Client: Which surface of the target does this nanobody cover?

Consultant: It covers a stretch of beta strands, with the neighbouring helices and loops, on an MmcQ/YjbR family DNA-binding protein from Bradyrhizobium. All the structures and outcomes we discuss are computed predictions, with no experiment behind them.

Client: The target sequence is: MSQARFRKIALSLPDAVEGAHRGHADFRVGTRIFATLGYPDADWGMVKLTPEQQAMVVEAEPEIFRPVPGGWGKGGSTNVRLAKADPATLRSALTMARDNITARPAKKAPVKNARAKKSS

The starting nanobody is: EVQLVESGGGLVQPGRSLTLSCAASGFIYDVDGMGWYRQAPGKQRELVAAIINFGTDYADSVKGRFTISRDNAKNSIYLQMNSLRPEDTALYYCARQQKYQSEDDADVWGQGTQVTVSS

A model of the two together, with the target as the first chain:
Amino acid sequence: MSQARFRKIALSLPDAVEGAHRGHADFRVGTRIFATLGYPDADWGMVKLTPEQQAMVVEAEPEIFRPVPGGWGKGGSTNVRLAKADPATLRSALTMARDNITARPAKKAPVKNARAKKSS
Amino acid sequence: EVQLVESGGGLVQPGRSLTLSCAASGFIYDVDGMGWYRQAPGKQRELVAAIINFGTDYADSVKGRFTISRDNAKNSIYLQMNSLRPEDTALYYCARQQKYQSEDDADVWGQGTQVTVSS
Repeated sequence: MSQARFRKIALSLPDAVEGAHRGHADFRVGTRIFATLGYPDADWGMVKLTPEQQAMVVEAEPEIFRPVPGGWGKGGSTNVRLAKADPATLRSALTMARDNITARPAKKAPVKNARAKKSS
Repeated sequence: EVQLVESGGGLVQPGRSLTLSCAASGFIYDVDGMGWYRQAPGKQRELVAAIINFGTDYADSVKGRFTISRDNAKNSIYLQMNSLRPEDTALYYCARQQKYQSEDDADVWGQGTQVTVSS
């Protein structure tokens, strides 16, 4: 039931298609995966977020979102507890994930320093 | 379609350093996992290092000696290998990993570049 909602929303996004890898559903644009379903078990999905997006959703909805363990979680990949996620929350997370693998913002001129701290 | 091409392998003496490069012909986004794997003769292929955005993971045998990095402007991934040992001798592969259920979930592979550490 909760998997069906996640799947429906993922497939409603532009150009999204369902695939499978190692027995688990994934959601793609072209060859690129933005989300998966059913791992580590049927209670979970996963969305490929940036670390900044992950921090926001985990802070806002810690009962729904949890970083994937290890370097993948540090890199932004985020598990979604399906039983707790409402449709609006799922749509927001899945949309961010799809955008992360399709619409790469045009890079500004290379920035030698971190943008947050130029004064040092 | 993404293609990966490794370079930078060679014959080096123990204790020396070597930098491997992996150039991609397609898009590599910050949320993609990229990794270096190696396979020594008669051994199974093993993950050496992985990078996802700023998150990194290393095999215990290389931690502290190897560093994976990413240059999005050049669409390239690097492996800096310091303090090389004979047991680091292997064919080194660059790979894209798209999802995380396991570090074995690479879906695009390069052809490999040989690193030989020998006196």

Numbering runs sequentially along each chain, without an antibody scheme. What does the first step, Ile28Asp/Asp32Glu in the binder's CDR1, do?

Consultant: Ile28 has no consistent target contact, while Asp32 forms salt bridges with target Arg32 and Lys48. The variant scores below the start, which remains our working design, the best so far. It yields no reliable pose. The longer glutamate may fit those bridges badly, but neither mutation can be blamed separately.

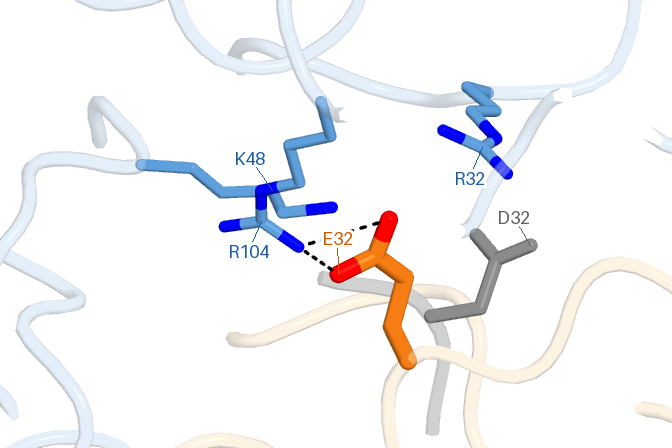
Asp32Glu is shown with the old side chain in gray, the new one in orange, and target Arg32, Lys48 and Arg104 in blue. Dashes in these pictures mark polar contacts in a single prediction; a bond that most other predictions lack is treated as absent in the text.

Client: What about Ile28Val/Asp104Asn?

Consultant: Ile28 again has no steady partner, and Asp104 in CDR3 only grazes target Arg22. This pair is a poorer predicted binder, with an uncertain placement. Removing a negative charge near an arginine could matter, though so could the valine.

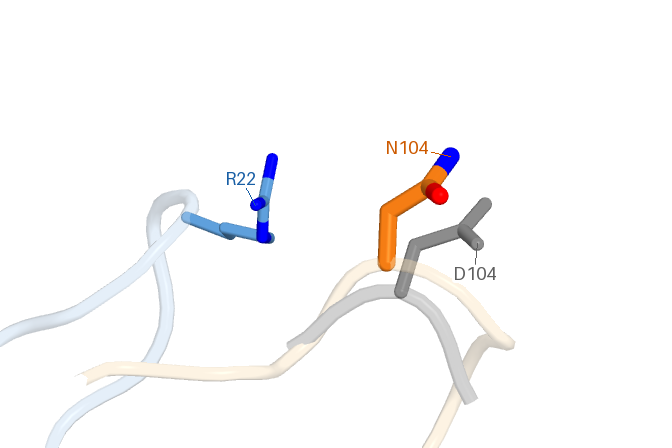
Asp104Asn is overlaid on the working design's pose beside target Arg22.

Client: And Gln101Pro in CDR3?

Consultant: Gln101 rests against target His24 and Tyr39, and its backbone hydrogen-bonds to that tyrosine. The variant is predicted to bind more weakly. No dependable pose emerges, but proline lacks a backbone NH and restricts the chain, which may disturb the loop in this design.

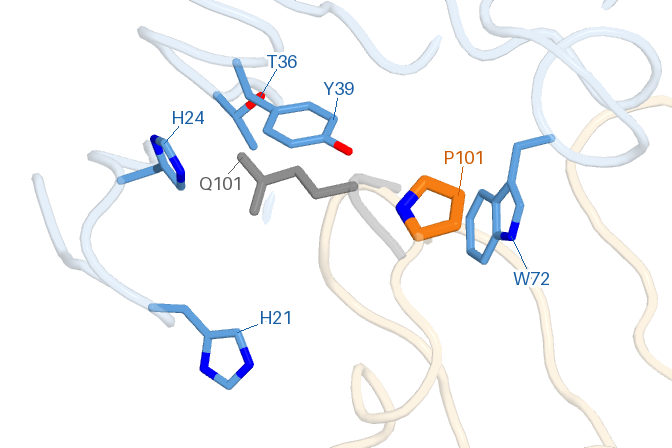
Gln101Pro is overlaid on the working design's pose near target His24, Tyr39 and Trp72.

Client: How does Val31Leu fare?

Consultant: Val31 in CDR1 sits against target Lys48, Thr50 and Asn100. Leucine is inferior by the score. Its contacts cannot be assigned with confidence; perhaps the site has little room for a longer side chain.

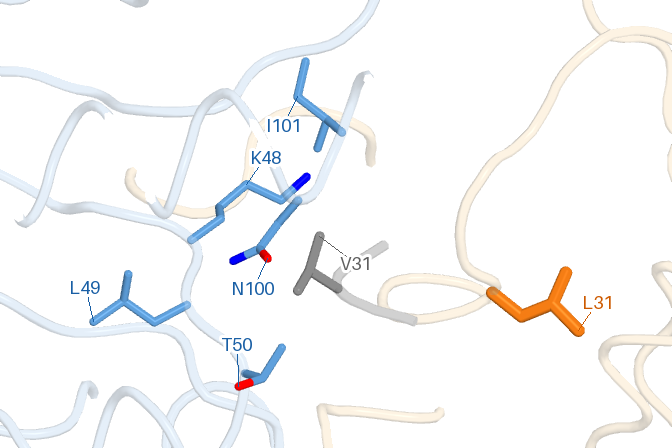
Val31Leu is overlaid on the working design's pose among target Lys48, Thr50 and Asn100.

Client: What happens with Tyr100Glu?

Consultant: Tyr100 in CDR3 lies against target Val68 and Trp72. Glutamate scores below it and leaves the pose unresolved. A likely reason is the cost of taking a charged group out of water to face a hydrophobic patch.

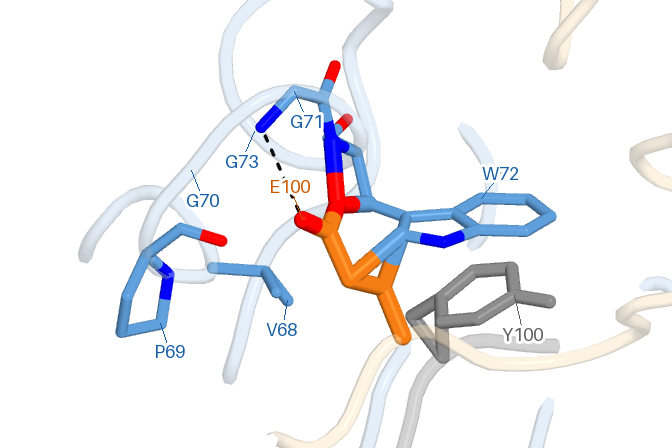
Tyr100Glu appears with target Val68, Pro69 and Trp72.

Client: Does Ile52Leu make a difference?

Consultant: Ile52 in CDR2 touches target Trp72 and Gly75. The leucine variant is a poorer predicted binder, without a trustworthy pose. The two residues are the same size but branch at different carbons, so shape may matter here.

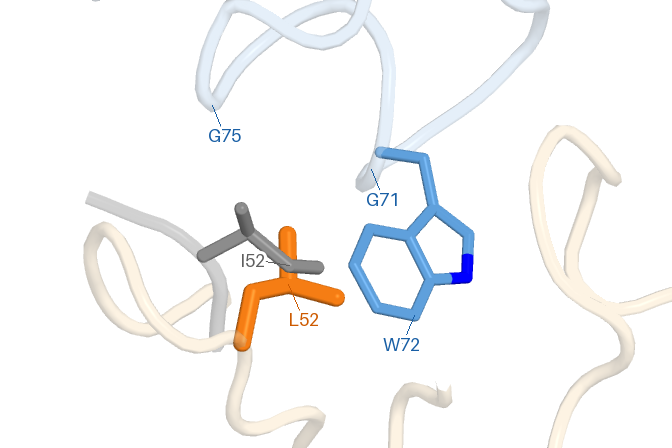
Ile52Leu appears with target Gly71, Trp72 and Gly75.

Client: And Gln97Asn?

Consultant: Gln97 in CDR3 leans on target Trp72. With asparagine, the nanobody is predicted to bind more weakly. Its placement is again uncertain, but a side chain one methylene shorter might fail to reach the ring.

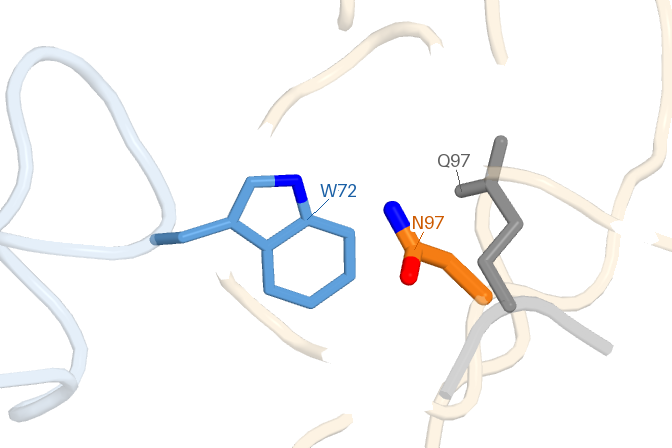
Gln97Asn is shown beside target Trp72.

Client: What does Tyr100Pro do?

Consultant: It replaces the tyrosine that contacts target Val68 and Trp72. The variant scores far above the start and becomes the working design.

Pro100 keeps both partners and adds target Tyr39 and Met46. Its compact, nonpolar ring probably fits this patch while holding CDR3 in a suitable bend. Elsewhere, binder Ile52 reaches target Gly71, and binder Asp57 reaches Gly70. Target Arg32 loses its salt bridge with binder Asp32, but also no longer lies close to binder Arg96, which may relieve a repulsion.

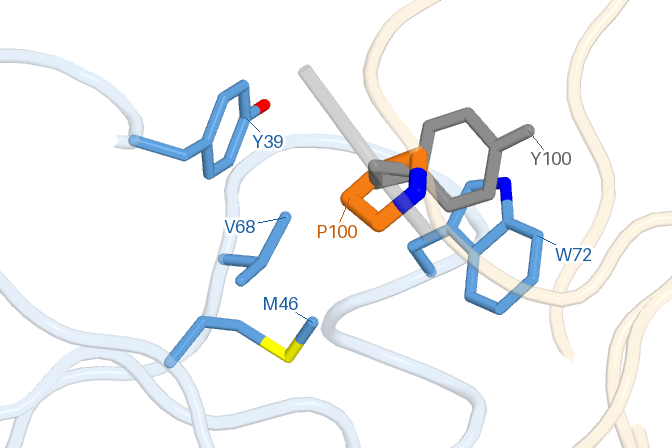
Tyr100Pro is shown among target Tyr39, Met46, Val68 and Trp72.

Client: How about Phe54Arg/Gln101Pro on that design?

Consultant: Phe54 in CDR2 contacts target Pro51, and Gln101 now simply rests on target Tyr39. The pair is predicted to bind more tightly, and both mutations join the working design.

Arg54 keeps the Pro51 contact and adds a salt bridge to target Glu52. Pro101 lies against target Trp72, while binder Lys99 loses touch with target Ile33. The charge pair is a plausible source of the gain, but this step does not isolate it. Gln101Pro was unfavorable beside Tyr100, so either its effect depends on its neighbours or the arginine outweighs it.

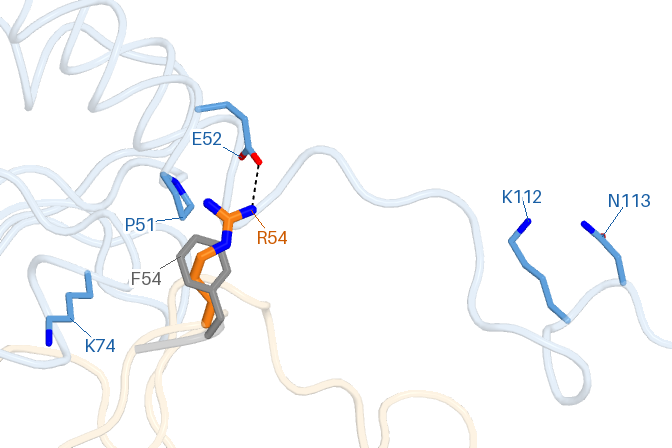
Phe54Arg appears with target Pro51, Glu52 and Lys74.

Client: What comes of Pro100Thr?

Consultant: Pro100 contacts target Tyr39, Met46, Val68 and Trp72. Threonine is far inferior by the score. It only brushes target Thr36 and Trp72, and the salt bridges from binder Asp32 to target Lys48 and from binder Lys99 to target Asp26 disappear. Asp32 pairs with target Arg32 instead, which is again close to binder Arg96. Losing the ring seems to unsettle contacts well beyond the patch.

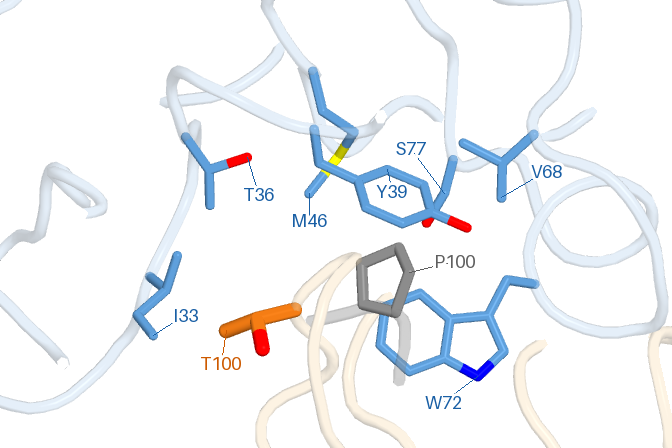
Pro100Thr appears with target Thr36, Tyr39, Met46, Val68 and Trp72.

Client: And Pro100Val?

Consultant: This puts a branched hydrocarbon where proline meets those same four target residues. It is a far poorer predicted binder. Valine makes only glancing contact with target Trp72, and CDR2 loses its packing against target Gly70 and Gly71. New hydrogen bonds elsewhere apparently do not compensate, which suggests that hydrophobicity and similar size are not enough.

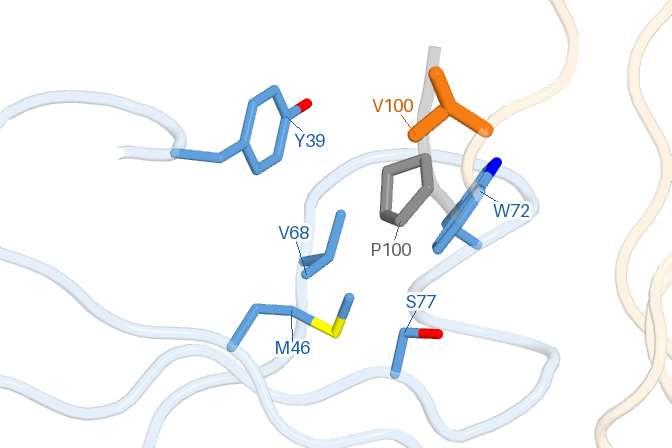
Pro100Val is shown among target Tyr39, Met46, Val68 and Trp72.

Client: What about Pro100Ala?

Consultant: The ring on that hydrophobic patch gives way to a methyl group. The variant scores below the working design. Of the four target partners, alanine retains only Trp72, although the binder's other contacts survive. That may be why it costs less than threonine or valine.

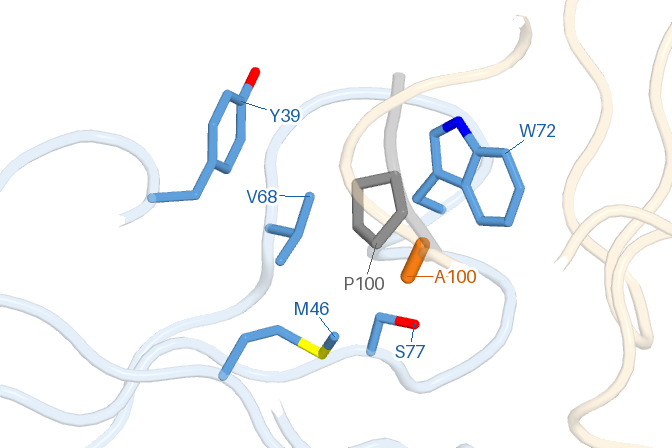
Pro100Ala is shown with target Tyr39, Met46, Val68 and Trp72.

Client: How does Ile52Trp compare?

Consultant: Ile52 now lies against target Gly71, Trp72 and Gly75. The tryptophan variant is predicted to bind much more weakly. It touches the same three residues, but binder Asn53 loses target Pro51 and Gly75, and binder Asp57 loses Gly70. Binder Arg96 also approaches the like-charged target Arg32. The bulky indole probably displaces its CDR2 neighbours, outweighing a new backbone hydrogen bond between binder Arg54 and target Gly75.

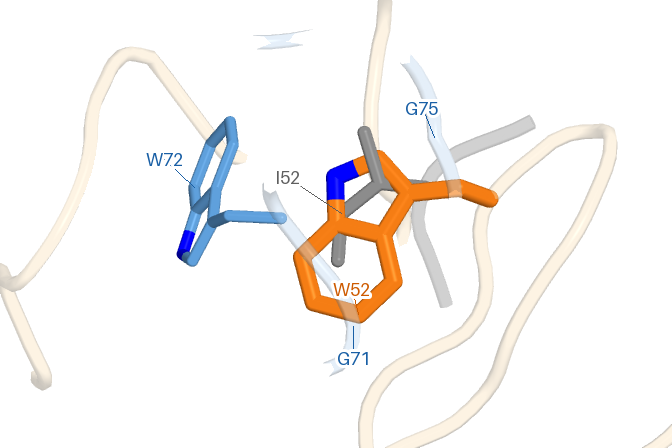
Ile52Trp appears beside target Gly71, Trp72 and Gly75.

Client: And Pro101Leu?

Consultant: Pro101 touches target Trp72. Leucine scores about level with it, so the working design keeps proline. Leu101 rests on target Tyr39 instead, and trading one aromatic partner for another may come out roughly even.

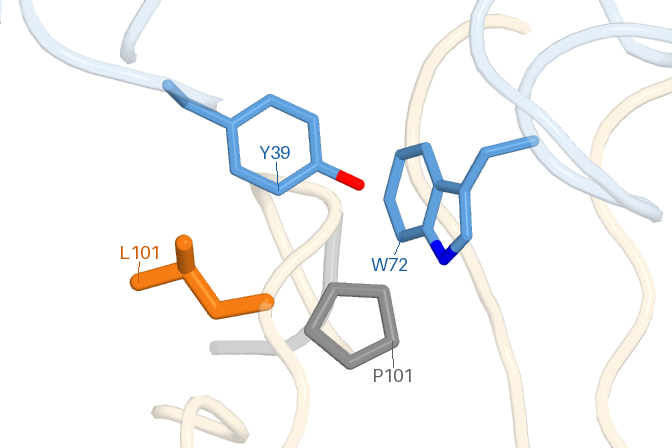
Pro101Leu is shown with target Tyr39 and Trp72.

Client: What is the effect of Val31Trp?

Consultant: Val31 still sits against target Lys48, Thr50 and Asn100. Tryptophan scores far below it. The new residue actually touches more of the target, adding Leu49 and Ile101 along with hydrogen bonds to Lys48 and Asn100. However, binder Phe27 loses target Arg104, binder Tyr29 loses its hydrogen bond to the backbone of target Ile101, and binder Asp32 loses its bridge to Lys48. Making room for the large ring appears to cost the rest of CDR1 its fit.

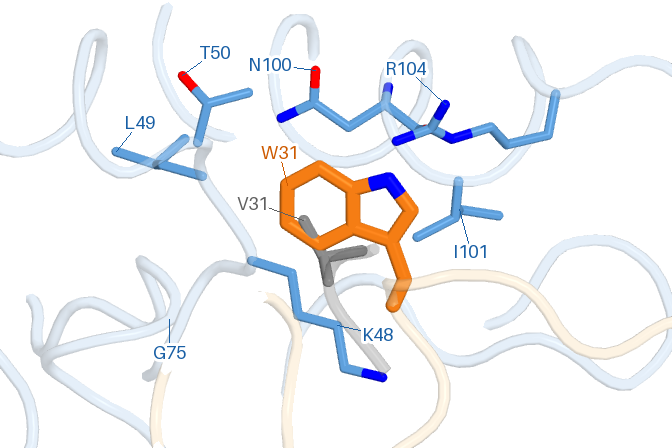
Val31Trp appears among target Lys48, Leu49, Thr50, Asn100 and Ile101.

Client: How does Pro100Gly fare?

Consultant: It removes the side chain that meets target Tyr39, Met46, Val68 and Trp72. The result is a far poorer predicted binder. The pose shifts, with glycine merely skimming target Ile33 and Thr36. Binder Gln98 loses its backbone hydrogen bond to target Lys48, and binder Lys99 its bridge to target Asp26. Lost packing and a more flexible loop probably both contribute.

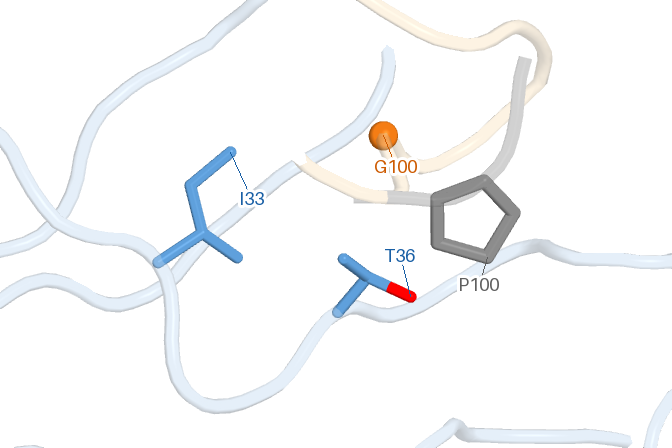
Pro100Gly is shown near target Ile33 and Thr36, with the earlier binder overlaid on the new pose.

Client: And Glu103Ile?

Consultant: Glu103 in CDR3 lies against target Arg22, without a salt bridge. Isoleucine is superior by the score and enters the working design. Ile103 settles on target Tyr39, binder Asp104 gains packing and a hydrogen bond with target His21, and binder Lys99 regains target Ile33. Pro100 gives up Tyr39 and Val68 but keeps Met46 and Trp72. A nonpolar side chain against the tyrosine may let the whole loop seat better.

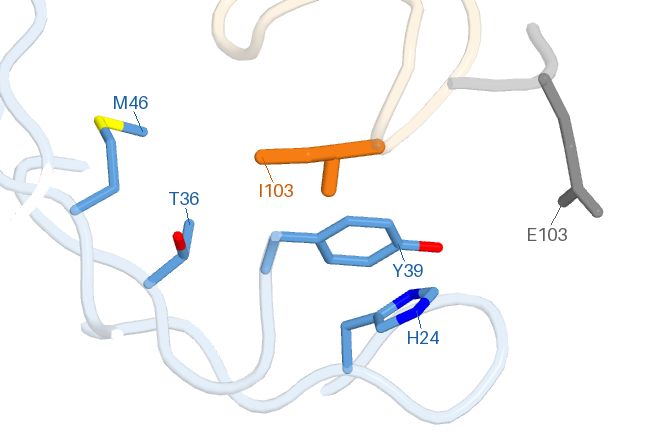
Glu103Ile is shown near target His24, Thr36, Tyr39 and Met46, with the earlier binder overlaid on the new pose.

Client: Which design comes out best overall?

Consultant: The one carrying Phe54Arg/Tyr100Pro/Gln101Pro/Glu103Ile. It scores far above the start, and its interface is predicted with confidence.

Its sequence is: EVQLVESGGGLVQPGRSLTLSCAASGFIYDVDGMGWYRQAPGKQRELVAAIINRGTDYADSVKGRFTISRDNAKNSIYLQMNSLRPEDTALYYCARQQKPPSIDDADVWGQGTQVTVSS

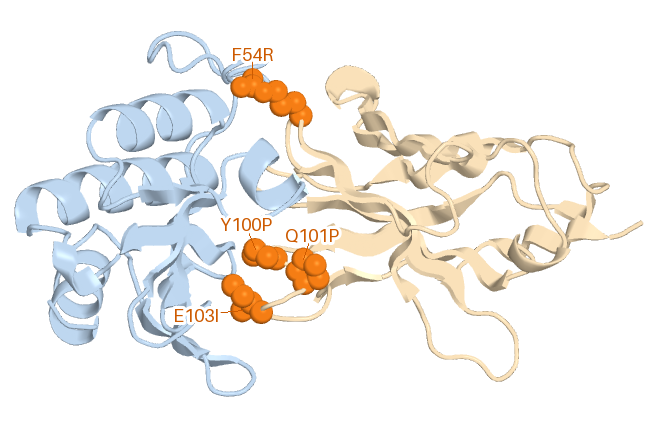
The whole final complex has the target in pale blue, the binder in pale orange, and the side chains that differ from the start as orange spheres.

Client: So what does this target want from a binder?

Consultant: The predictions favor compact, nonpolar side chains around target Trp72, Met46 and Tyr39. The clearest preference is proline at binder position 100, where no alternative tried matches it. Isoleucine suits 103 better than glutamate, and suits 52 better than leucine or tryptophan. Glutamine is preferred to asparagine at 97, while 101 accepts proline or leucine once Pro100 is present. In CDR1, valine is favored at 31.

Around that core, the modelled interface pairs charges: binder Asp32 with target Lys48, Lys99 with Asp26, Asp104 with Arg22, and Arg54 with Glu52, though none of these is tested alone. Binder Tyr29 and Gln98 add hydrogen bonds to the target's backbone.

The predictions argue against charge or flexibility at 100 and against extra bulk at 31 or 52, where a larger side chain can keep or extend its own contacts while its neighbours lose theirs.